# Editing an antibody Fv against a Bacteroidota ATP-binding protein

The target was an ATP-binding protein from Bacteroidota, possibly a single domain of it: MPNKMSLQFGASTENLPIIRHFVQTHLRPIVADSLKVNQITVAIEELCANSILHANKEDPEKELRLELRLQGHTLHIYLYDPAPPYDLHAYPQEPRLLRADTNRPGGFGIYLIRRLIDRIDIRRRKGGSSVYHLVKELAP

Starting Fv, numbered sequentially along each chain: VH: EVQLVQSGAEVKKPGSSVKVSCKASGYTFTDYAINWVRQAPGQGLEWMGEIDPNDGEPFYAQKFQGRVTITADKSTSTAYMELSSLRSEDTAVYYCARESYHITTYEGFDYWGQGTTVTVSS VL: DIQMTQSPSSLSASVGDRVTITCRISENIGGNLAWYQQKPGKAPKLLIYAASNLADGVPSRFSGSGSGTDFTLTISSLQPEDFATYYCQHDSDDATTFGQGTKLEIK

Predicted starting complex, target first:
């Protein structure tokens, strides 16, 4: 079986449970530690929520693609986003601070993802789209 | 070690096409975009376009739209640039280059191929 | 389209001199600017990325500064191997653009 799994979805928060299920279903066979599965799932959910809410403004006609790829003991996570990176033009200038206790999906932003994921790279693509690349080492 | 190795020099007639290859090694090919840049004799650098090898999505500089085709083959870690309807002013050295980002920081073209000389003459 | 102007287009200097090359961009681009060195018959080599970060393996005599529309590459003490052509490069959503180049020659 290929070590690459993909999910395509519209920019609606109603898809977040589908995304969570997709991630957990594909990670459980390869990640023994359930805490680590939960951490990766939360990071991916936060990434997707940020793109849905802030970059794509909950327009279900905007289509995103989430891809999981296992390379050795390294999990690679790609989110293909039709919008430019959220706040990335200002990112080096305005560090994002976590807002205390917001109930909105995506309230913690990139700071939460950085705490849960070993590395995040964000690629700006010509034409206005972006690719978020998260890397998580699964080995102890 | 990261390497980009390009195909050999080409001599072409006006009106024909040329296809240049760029074989990548030493890194995960699908993690970095490949860009194509040319340089006419005695002139500066001119960007032609890019490709994301992860999904094969190209983007072309406006000047070359309609004449350039950029592709990537994940199974061989090789990018290709094809330029059609060649003219004498297309005589240049053609480079492939790997584009890098770290988090939100643009890191430029960190590795370049050795260049491929294309000569268009009657 | 974004216009990029390097100054000067050519420059003569002696070993040990402090050299400054500037890149002026027609629109505010933030910090998405890189500097490259190119010697005759060779591919360009990345020197500086994101306006001010030194690329791996580049000597510390090279430095970059600036933001918005005005960017500067500085060589603090010129060495014989620094005689080359230098290019600035801007990256945007729609294009990658190179400056016209600055040729640095030995005096």
């Amino acid at each position: 079986m290929p070590n690459k799994m993909s999910l395509q979805f519209g920019a609606s928060t109603e898809n977040l449970p589908i995304i969570r299920h997709f991630v957990q279903t594909h990670l459980r066979p390869i990640v023994a530690d359930s805490l680590k599965v939960n951490q990766i799932t939360v990071a991916i959910e936060e990434l997707c929520a940020n793109s849905i809410l802030h970059a794509n403004k909950e327009d279900p006609e905007k289509e995103l693609r989430l891809e999981l790829r296992l390379q050795g003991h390294t999990l690679h996570i790609y989110l293909y986003d039709p919008a430019p990176p959220y706040d990335l033009h200002a990112y080096p200038q305005e560090p994002r601070l976590l807002r205390a206790d917001t109930n909105r999906p995506g309230g913690f932003g990139i700071y939460l993802i950085r705490r849960l994921i070993d590395r995040i790279d964000i690629r700006r693509r010509k034409g206005g789209s972006s690719v978020y690349h998260l890397v998580k080492e699964l080995a102890p | 070690e990261v390497q980009l190795v390009q195909s050999g020099a080409e001599v072409k007639k006006p009106g024909s096409s040329v296809k240049v290859s760029c074989k990548a090694s030493g890194y995960t090919f699908t993690d970095y975009a490949i860009n194509w840049v040319r340089q006419a004799p005695g002139q500066g650098l001119e960007w032609m376009g890019e490709i994301d090898p992860n999904d094969g999505e190209p983007f072309y500089a406006q000047k070359f739209q309609g004449r350039v085709t950029i592709t990537a083959d994940k199974s061989t870690s090789t990018a290709y640039m094809e330029l059609s309807s060649l003219r004498s002013e297309d005589t240049a050295v053609y480079y492939c280059a790997r584009e890098s980002y770290h988090i939100t920081t643009y890191e430029g073209f960190d590795y370049w191929g050795q260049g491929t000389t294309v000569t268009v003459s009657s | 389209d974004i216009q990029m102007t390097q100054s000067p287009s050519s420059l003569s200097a002696s070993v040990g001199d402090r050299v400054t090359i500037t890149c002026r961009i027609s629109e505010n681009i933030g910090g998405n600017l890189a500097w490259y060195q190119q010697k005759p018959g060779k591919a360009p080599k990345l020197l500086i990325y994101a306006a001010s970060n030194l690329a791996d393996g580049v000597p510390s005599r090279f430095s970059g500064s600036g933001s918005g529309t005005d960017f500067t590459l500085t060589i603090s003490s010129l060495q014989p191997e620094d005689f080359a052509t230098y290019y600035c490069q801007h990256d945007s959503d729609d294009a990658t653009t190179f400056g016209q180049g600055t040729k640095l020659e030995i005096k």

All structures and binding outcomes here were computed, not measured.

1. The first mutant carried light-chain Ala95→Ser in CDR-L3. The starting design had no reliable pose, so the alanine had no known partners. Predicted binding was essentially unchanged. The added hydroxyl left the pose uncertain, and the starting design remained the current lead.

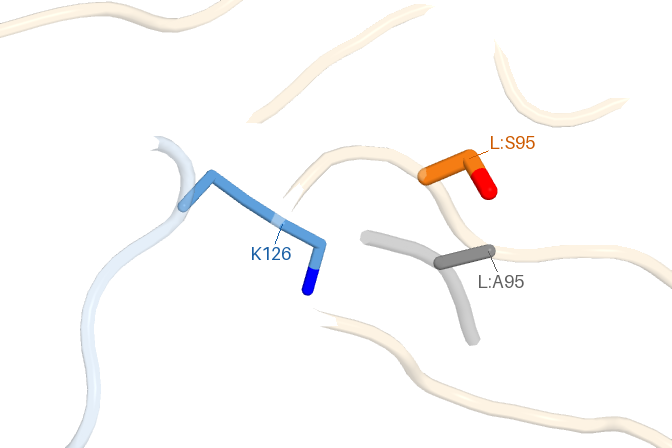
Light-chain Ala95→Ser with target Lys126; close-ups show old side chains in gray, new ones in orange and target residues in blue. Only one of the repeated predictions is pictured each time, with dashes for its possible hydrogen bonds; a bond that most other predictions lack is treated as absent in the text.

2. Heavy-chain Ile103→Gly and Thr104→Ser trimmed neighboring CDR-H3 residues, neither with assignable contacts. This mutant ranked about level with the current lead. No dependable pose emerged, and the edits were dropped.

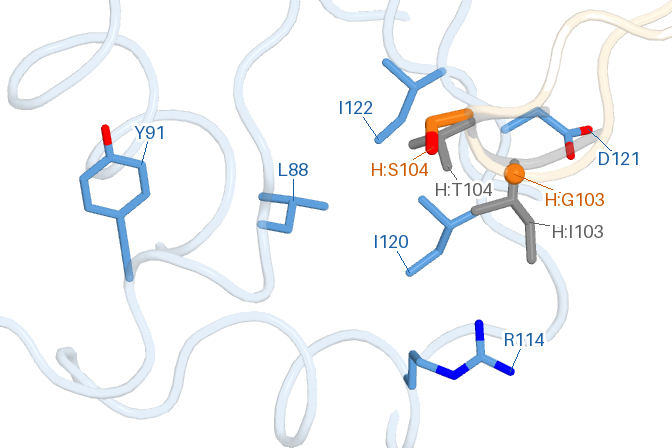
Heavy-chain Ile103→Gly and Thr104→Ser with target Leu88, Asp121 and Ile122.

3. Heavy-chain Tyr32→Phe, Asn54→Tyr, Tyr101→Trp and Thr104→Arg spanned all three heavy-chain CDRs, at sites with no established partners. Predicted binding was weaker. The mostly larger side chains gave no settled pose, so contacts could not explain the loss.

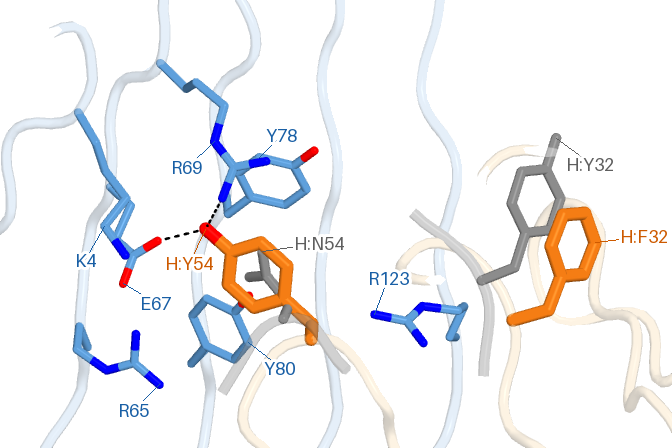
Heavy-chain Asn54→Tyr and Tyr32→Phe with target Arg69, Tyr78 and Tyr80.

4. Heavy-chain His102→Glu and Ile103→Tyr in CDR-H3 came with light-chain Ser92→Trp in CDR-L3, again replacing residues whose contacts were unknown. The mutant ranked lower. With the added acid and aromatic rings, the Fv still could not be placed confidently.

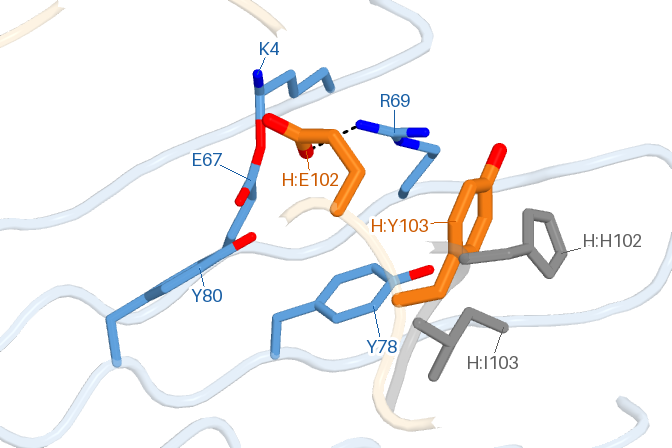
Heavy-chain Ile103→Tyr and His102→Glu with target Glu67, Arg69 and Tyr78, the old binder overlaid on the new pose.

5. This mutant combined heavy-chain Tyr32→Lys, Asp52→Asn, Phe59→Gln and Tyr101→Trp, across the three CDRs. None of the original residues had a defined contact. Predicted binding was reduced. The Fv had become more positive, but without a trustworthy pose the cause stayed open.

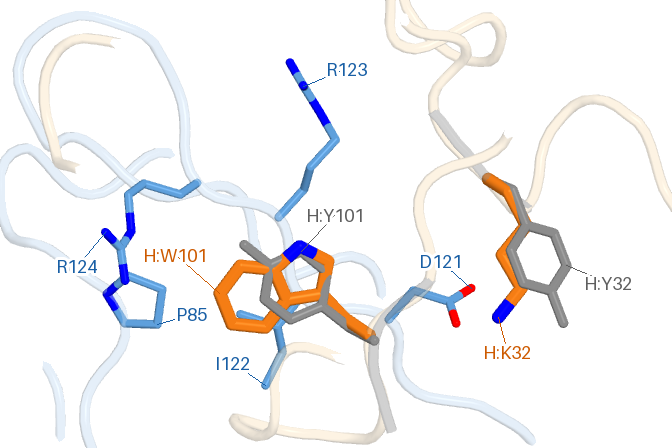
Heavy-chain Tyr101→Trp and Tyr32→Lys with target Ile122, Arg123 and Arg124, the old binder overlaid on the new pose.

6. Heavy-chain Asn54→Glu and Asp55→Tyr in CDR-H2 joined heavy-chain Ile103→Arg and light-chain Ala95→Gly, all at positions without known partners. The result ranked below the current lead, still the starting design. Its placement was too uncertain to suggest why.

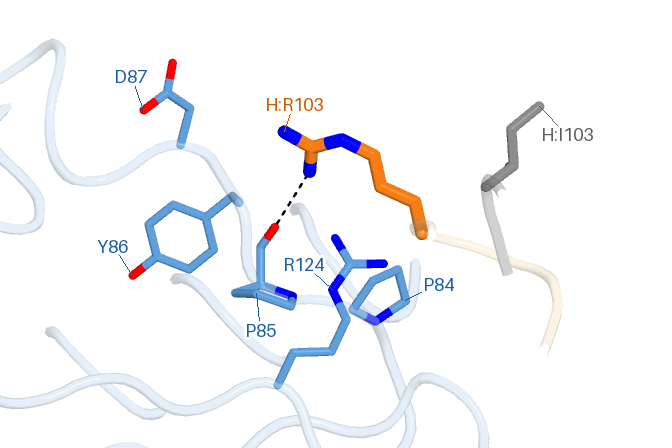
Heavy-chain Ile103→Arg with target Tyr86, Asp87 and Arg124, the old binder overlaid on the new pose.

7. Heavy-chain Ala33→Met, Glu50→Gln and Tyr101→Trp changed one residue in each CDR, none with defined contacts. Predicted binding improved greatly, and this mutant became the current lead, with a confident pose along a basic target strand. Heavy-chain Met33 lay against target Arg123 and Arg125, and heavy-chain Trp101 against target Arg123 and Arg124. Heavy-chain Gln50 rested on target Lys126 and hydrogen-bonded to its backbone. Methionine and tryptophan probably suited the arginines' aliphatic stems and flat guanidinium groups. No edit could take sole credit, and Trp101 had not been enough in mutants 3 and 5.

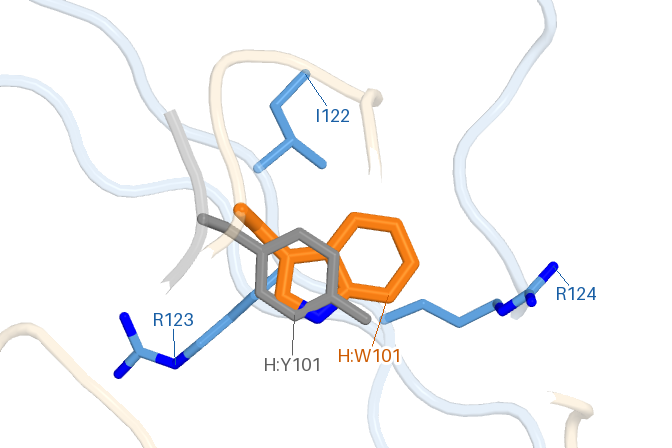
Heavy-chain Tyr101→Trp with target Ile122, Arg123 and Arg124.

8. Heavy-chain Ile103→Gly was made alone, at a residue whose backbone hydrogen-bonded to that of target Ile122. Predicted binding was stronger, and the edit was kept. The glycine retained that bond and added one from its backbone to target Asp121. In CDR-H1, heavy-chain Thr30 gained a hydrogen bond to target Arg69, while heavy-chain Asp31 bonded to target Tyr78 and packed against His133. Removing the branched side chain probably let CDR-H3 settle against the strand. In mutant 2, which had no defined pose, the same edit had brought no gain.

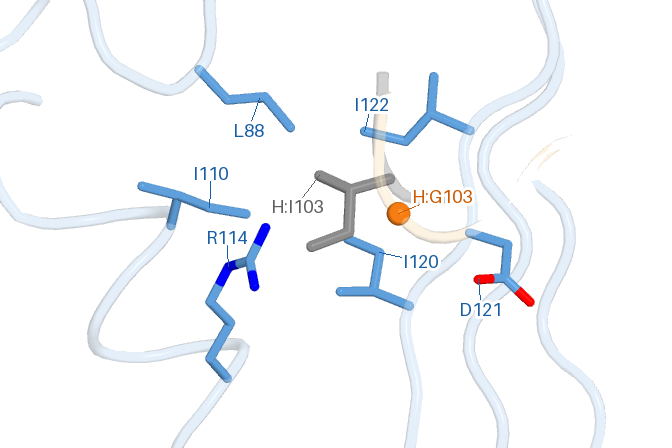
Heavy-chain Ile103→Gly with target Ile120, Asp121 and Ile122.

9. The next edits were heavy-chain Glu57→Lys, Phe59→Leu and Thr104→Ser. Glu57 had packed against target Arg125 and Phe59 against target Lys126 and Gly127, while Thr104 only grazed target His89 and Ile122. Predicted binding fell sharply, and the pose became unreliable. Reversing a charge beside an arginine and removing an aromatic surface were both plausible causes.

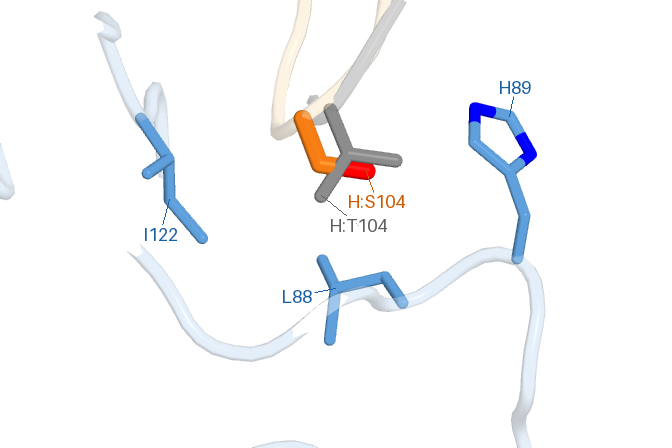
Heavy-chain Thr104→Ser with target Leu88, His89 and Ile122.

10. Heavy-chain Thr30→Asp was paired with heavy-chain Asp52→Leu. The threonine had hydrogen-bonded to target Arg69, and the aspartate had formed salt bridges with target Arg123 and Arg125. This mutant ranked much lower. Heavy-chain Asp30 made a salt bridge with target Arg69, but Leu52 merely touched target Val131. Nearby, heavy-chain Met33, Asp55 and Glu57 lost contacts with target Arg123, Arg65 and Arg125, respectively. A peripheral ion pair apparently could not replace a central one.

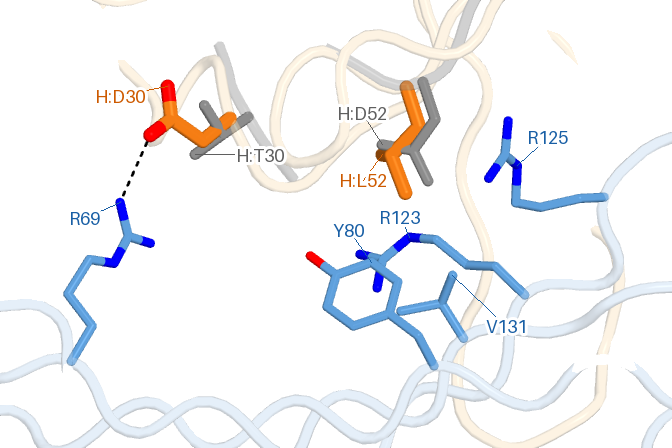
Heavy-chain Asp52→Leu and Thr30→Asp with target Arg69, Arg123, Arg125 and Val131.

11. Heavy-chain Asp55→Asn accompanied light-chain Ser92→Lys, Asp93→Arg and Asp94→Asn. Heavy-chain Asp55 had formed salt bridges with target Arg65 and Arg125 and packed against Tyr80. Light-chain Asp93 had paired with target Arg124 and bonded backbone to backbone with Gly127. Light-chain Ser92 had a backbone hydrogen bond to target Lys126, which light-chain Asp94 just brushed. Predicted binding was far weaker, and no convincing pose survived. So large a shift toward positive charge probably conflicted with this basic surface.

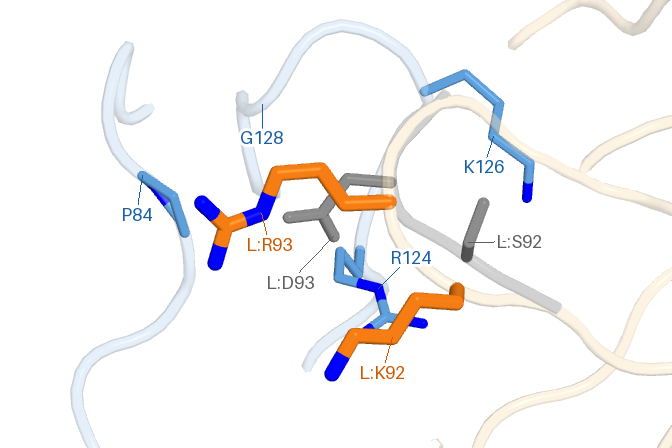
Light-chain Asp93→Arg and Ser92→Lys with target Arg124, Lys126 and Gly128, the mutant overlaid on the earlier pose.

12. Heavy-chain Thr30→Tyr and light-chain Asp93→Lys replaced the residues that had hydrogen-bonded to target Arg69 and ion-paired with target Arg124, respectively. The mutant ranked higher and became the current lead. Heavy-chain Tyr30 lay against target Arg69 and hydrogen-bonded to Gln71. Light-chain Lys93 kept the backbone bond to target Gly127 and packed against Gly127 and Gly128. The added packing may have outweighed the lost salt bridge. Positive charge was evidently tolerated here, hinting that mutant 11 had suffered from its other edits or their sum.

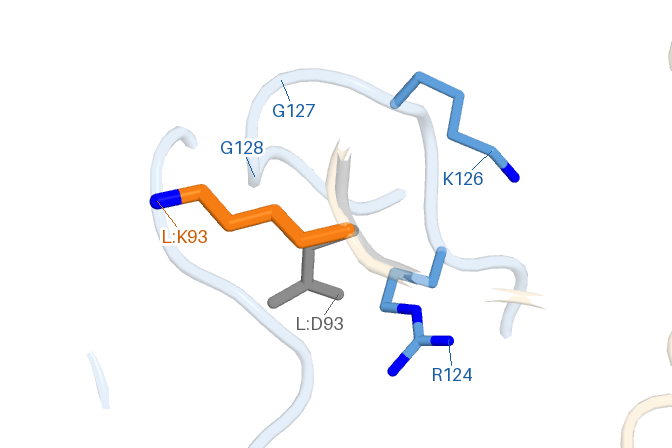
Light-chain Asp93→Lys with target Arg124, Gly127 and Gly128.

13. Heavy-chain Tyr30→Lys, Asp52→Thr and Gly103→Asp came together. The tyrosine had contacted target Arg69 and Gln71, the aspartate Arg123 and Arg125, and the glycine Asp121 and Ile122. Predicted binding was greatly reduced. Heavy-chain Lys30 put like charge beside target Arg69, and heavy-chain Thr52 touched target Arg125 but could form no salt bridges. Heavy-chain Asp103 kept the backbone bonds and gained a salt bridge with target Arg114. Repulsion and the missing acid at position 52 probably outweighed that gain.

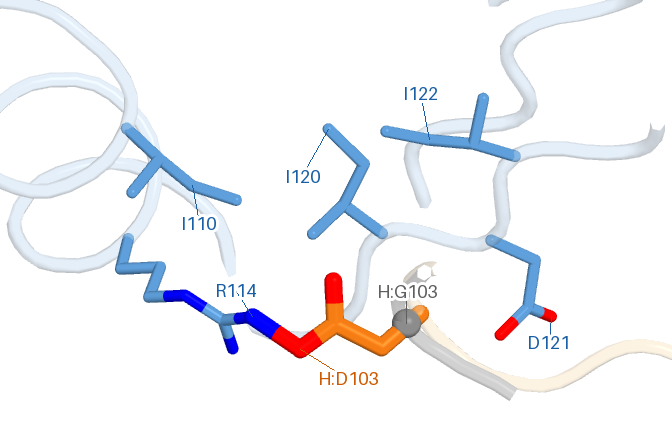
Heavy-chain Gly103→Asp with target Arg114, Asp121 and Ile122.

14. Heavy-chain Pro58→Thr, His102→Lys and Thr104→Gln were combined with light-chain Ser92→Asp. The proline had made no lasting contact, the histidine had hydrogen-bonded to target Asp121, and the threonine had skimmed target Ile122. The serine's backbone had bonded to target Lys126. Predicted binding improved, and all four edits entered the current lead. Heavy-chain Gln104 reached a target loop, hydrogen-bonding to the backbones of Tyr86 and Leu88 and packing against Asp87 and the strand's Ile122. Heavy-chain Lys102 hardly touched target Asp121, and Thr58 stayed clear. Light-chain Asp92 kept the backbone bond, while Lys93 lost its packing against target Gly127. The longer amide at position 104 was the likeliest contributor, though it was never tested alone.

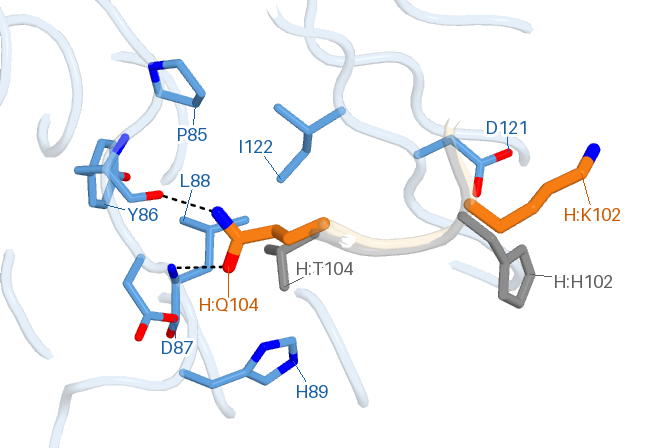
Heavy-chain Thr104→Gln and His102→Lys with target Tyr86, Leu88, Asp121 and Ile122.

15. This mutant carried heavy-chain Met33→Arg, Lys102→Arg and Gly103→Thr. The methionine had packed against target Arg123 and Arg125, the lysine had grazed Asp121, and the glycine had bonded to Asp121 and Ile122. It ranked far lower. Heavy-chain Arg33 bonded to the backbone of target Arg124 but sat close to Arg123, and heavy-chain Arg102 approached target Arg119. Heavy-chain Thr103 lost the backbone bond to target Ile122, as did heavy-chain Gln50 to target Lys126. Repulsion and a branched side chain at position 103 probably loosened the fit together.

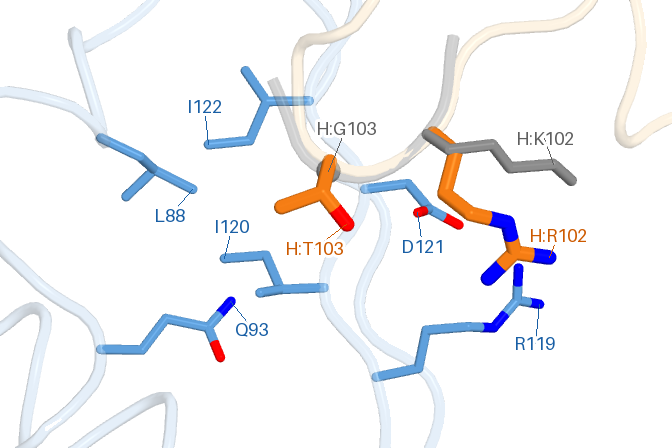
Heavy-chain Gly103→Thr and Lys102→Arg with target Arg119, Asp121 and Ile122.

Mutant 14 was the best design, ranking far above the start and retaining the edits of mutants 7, 8 and 12: VH: EVQLVQSGAEVKKPGSSVKVSCKASGYTFYDYMINWVRQAPGQGLEWMGQIDPNDGETFYAQKFQGRVTITADKSTSTAYMELSSLRSEDTAVYYCARESWKGQTYEGFDYWGQGTTVTVSS VL: DIQMTQSPSSLSASVGDRVTITCRISENIGGNLAWYQQKPGKAPKLLIYAASNLADGVPSRFSGSGSGTDFTLTISSLQPEDFATYYCQHDDKDATTFGQGTKLEIK

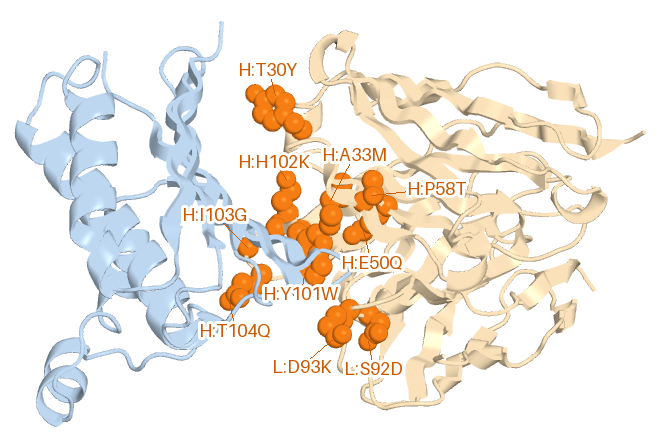
The final complex, with the target pale blue, the binder pale orange and side chains that differ from the start as orange spheres.

The predictions favored a binder that followed the target from Asp121 to Gly127, both packing against its basic side chains and neutralizing them. Heavy-chain Met33, Trp101 and Phe59 supplied uncharged packing surfaces, and Gln50 an amide for the backbone of target Lys126. Acids belonged at heavy-chain 52 and 55, facing target Arg123, Arg125 and Arg65, and at light-chain 91, facing target Arg124 and Lys126. The best models had glycine at heavy-chain 103 for backbone pairing, glutamine at 104 to reach the neighboring target loop, and tyrosine at 30 against target Arg69. Many of these preferences were inferred from grouped edits. The predictions argued against removing the CDR-H2 acids, putting a branched residue at heavy-chain 103, or adding positive charge at heavy-chain 30, 33 or 57, although lysine was accommodated at light-chain 93 and heavy-chain 102.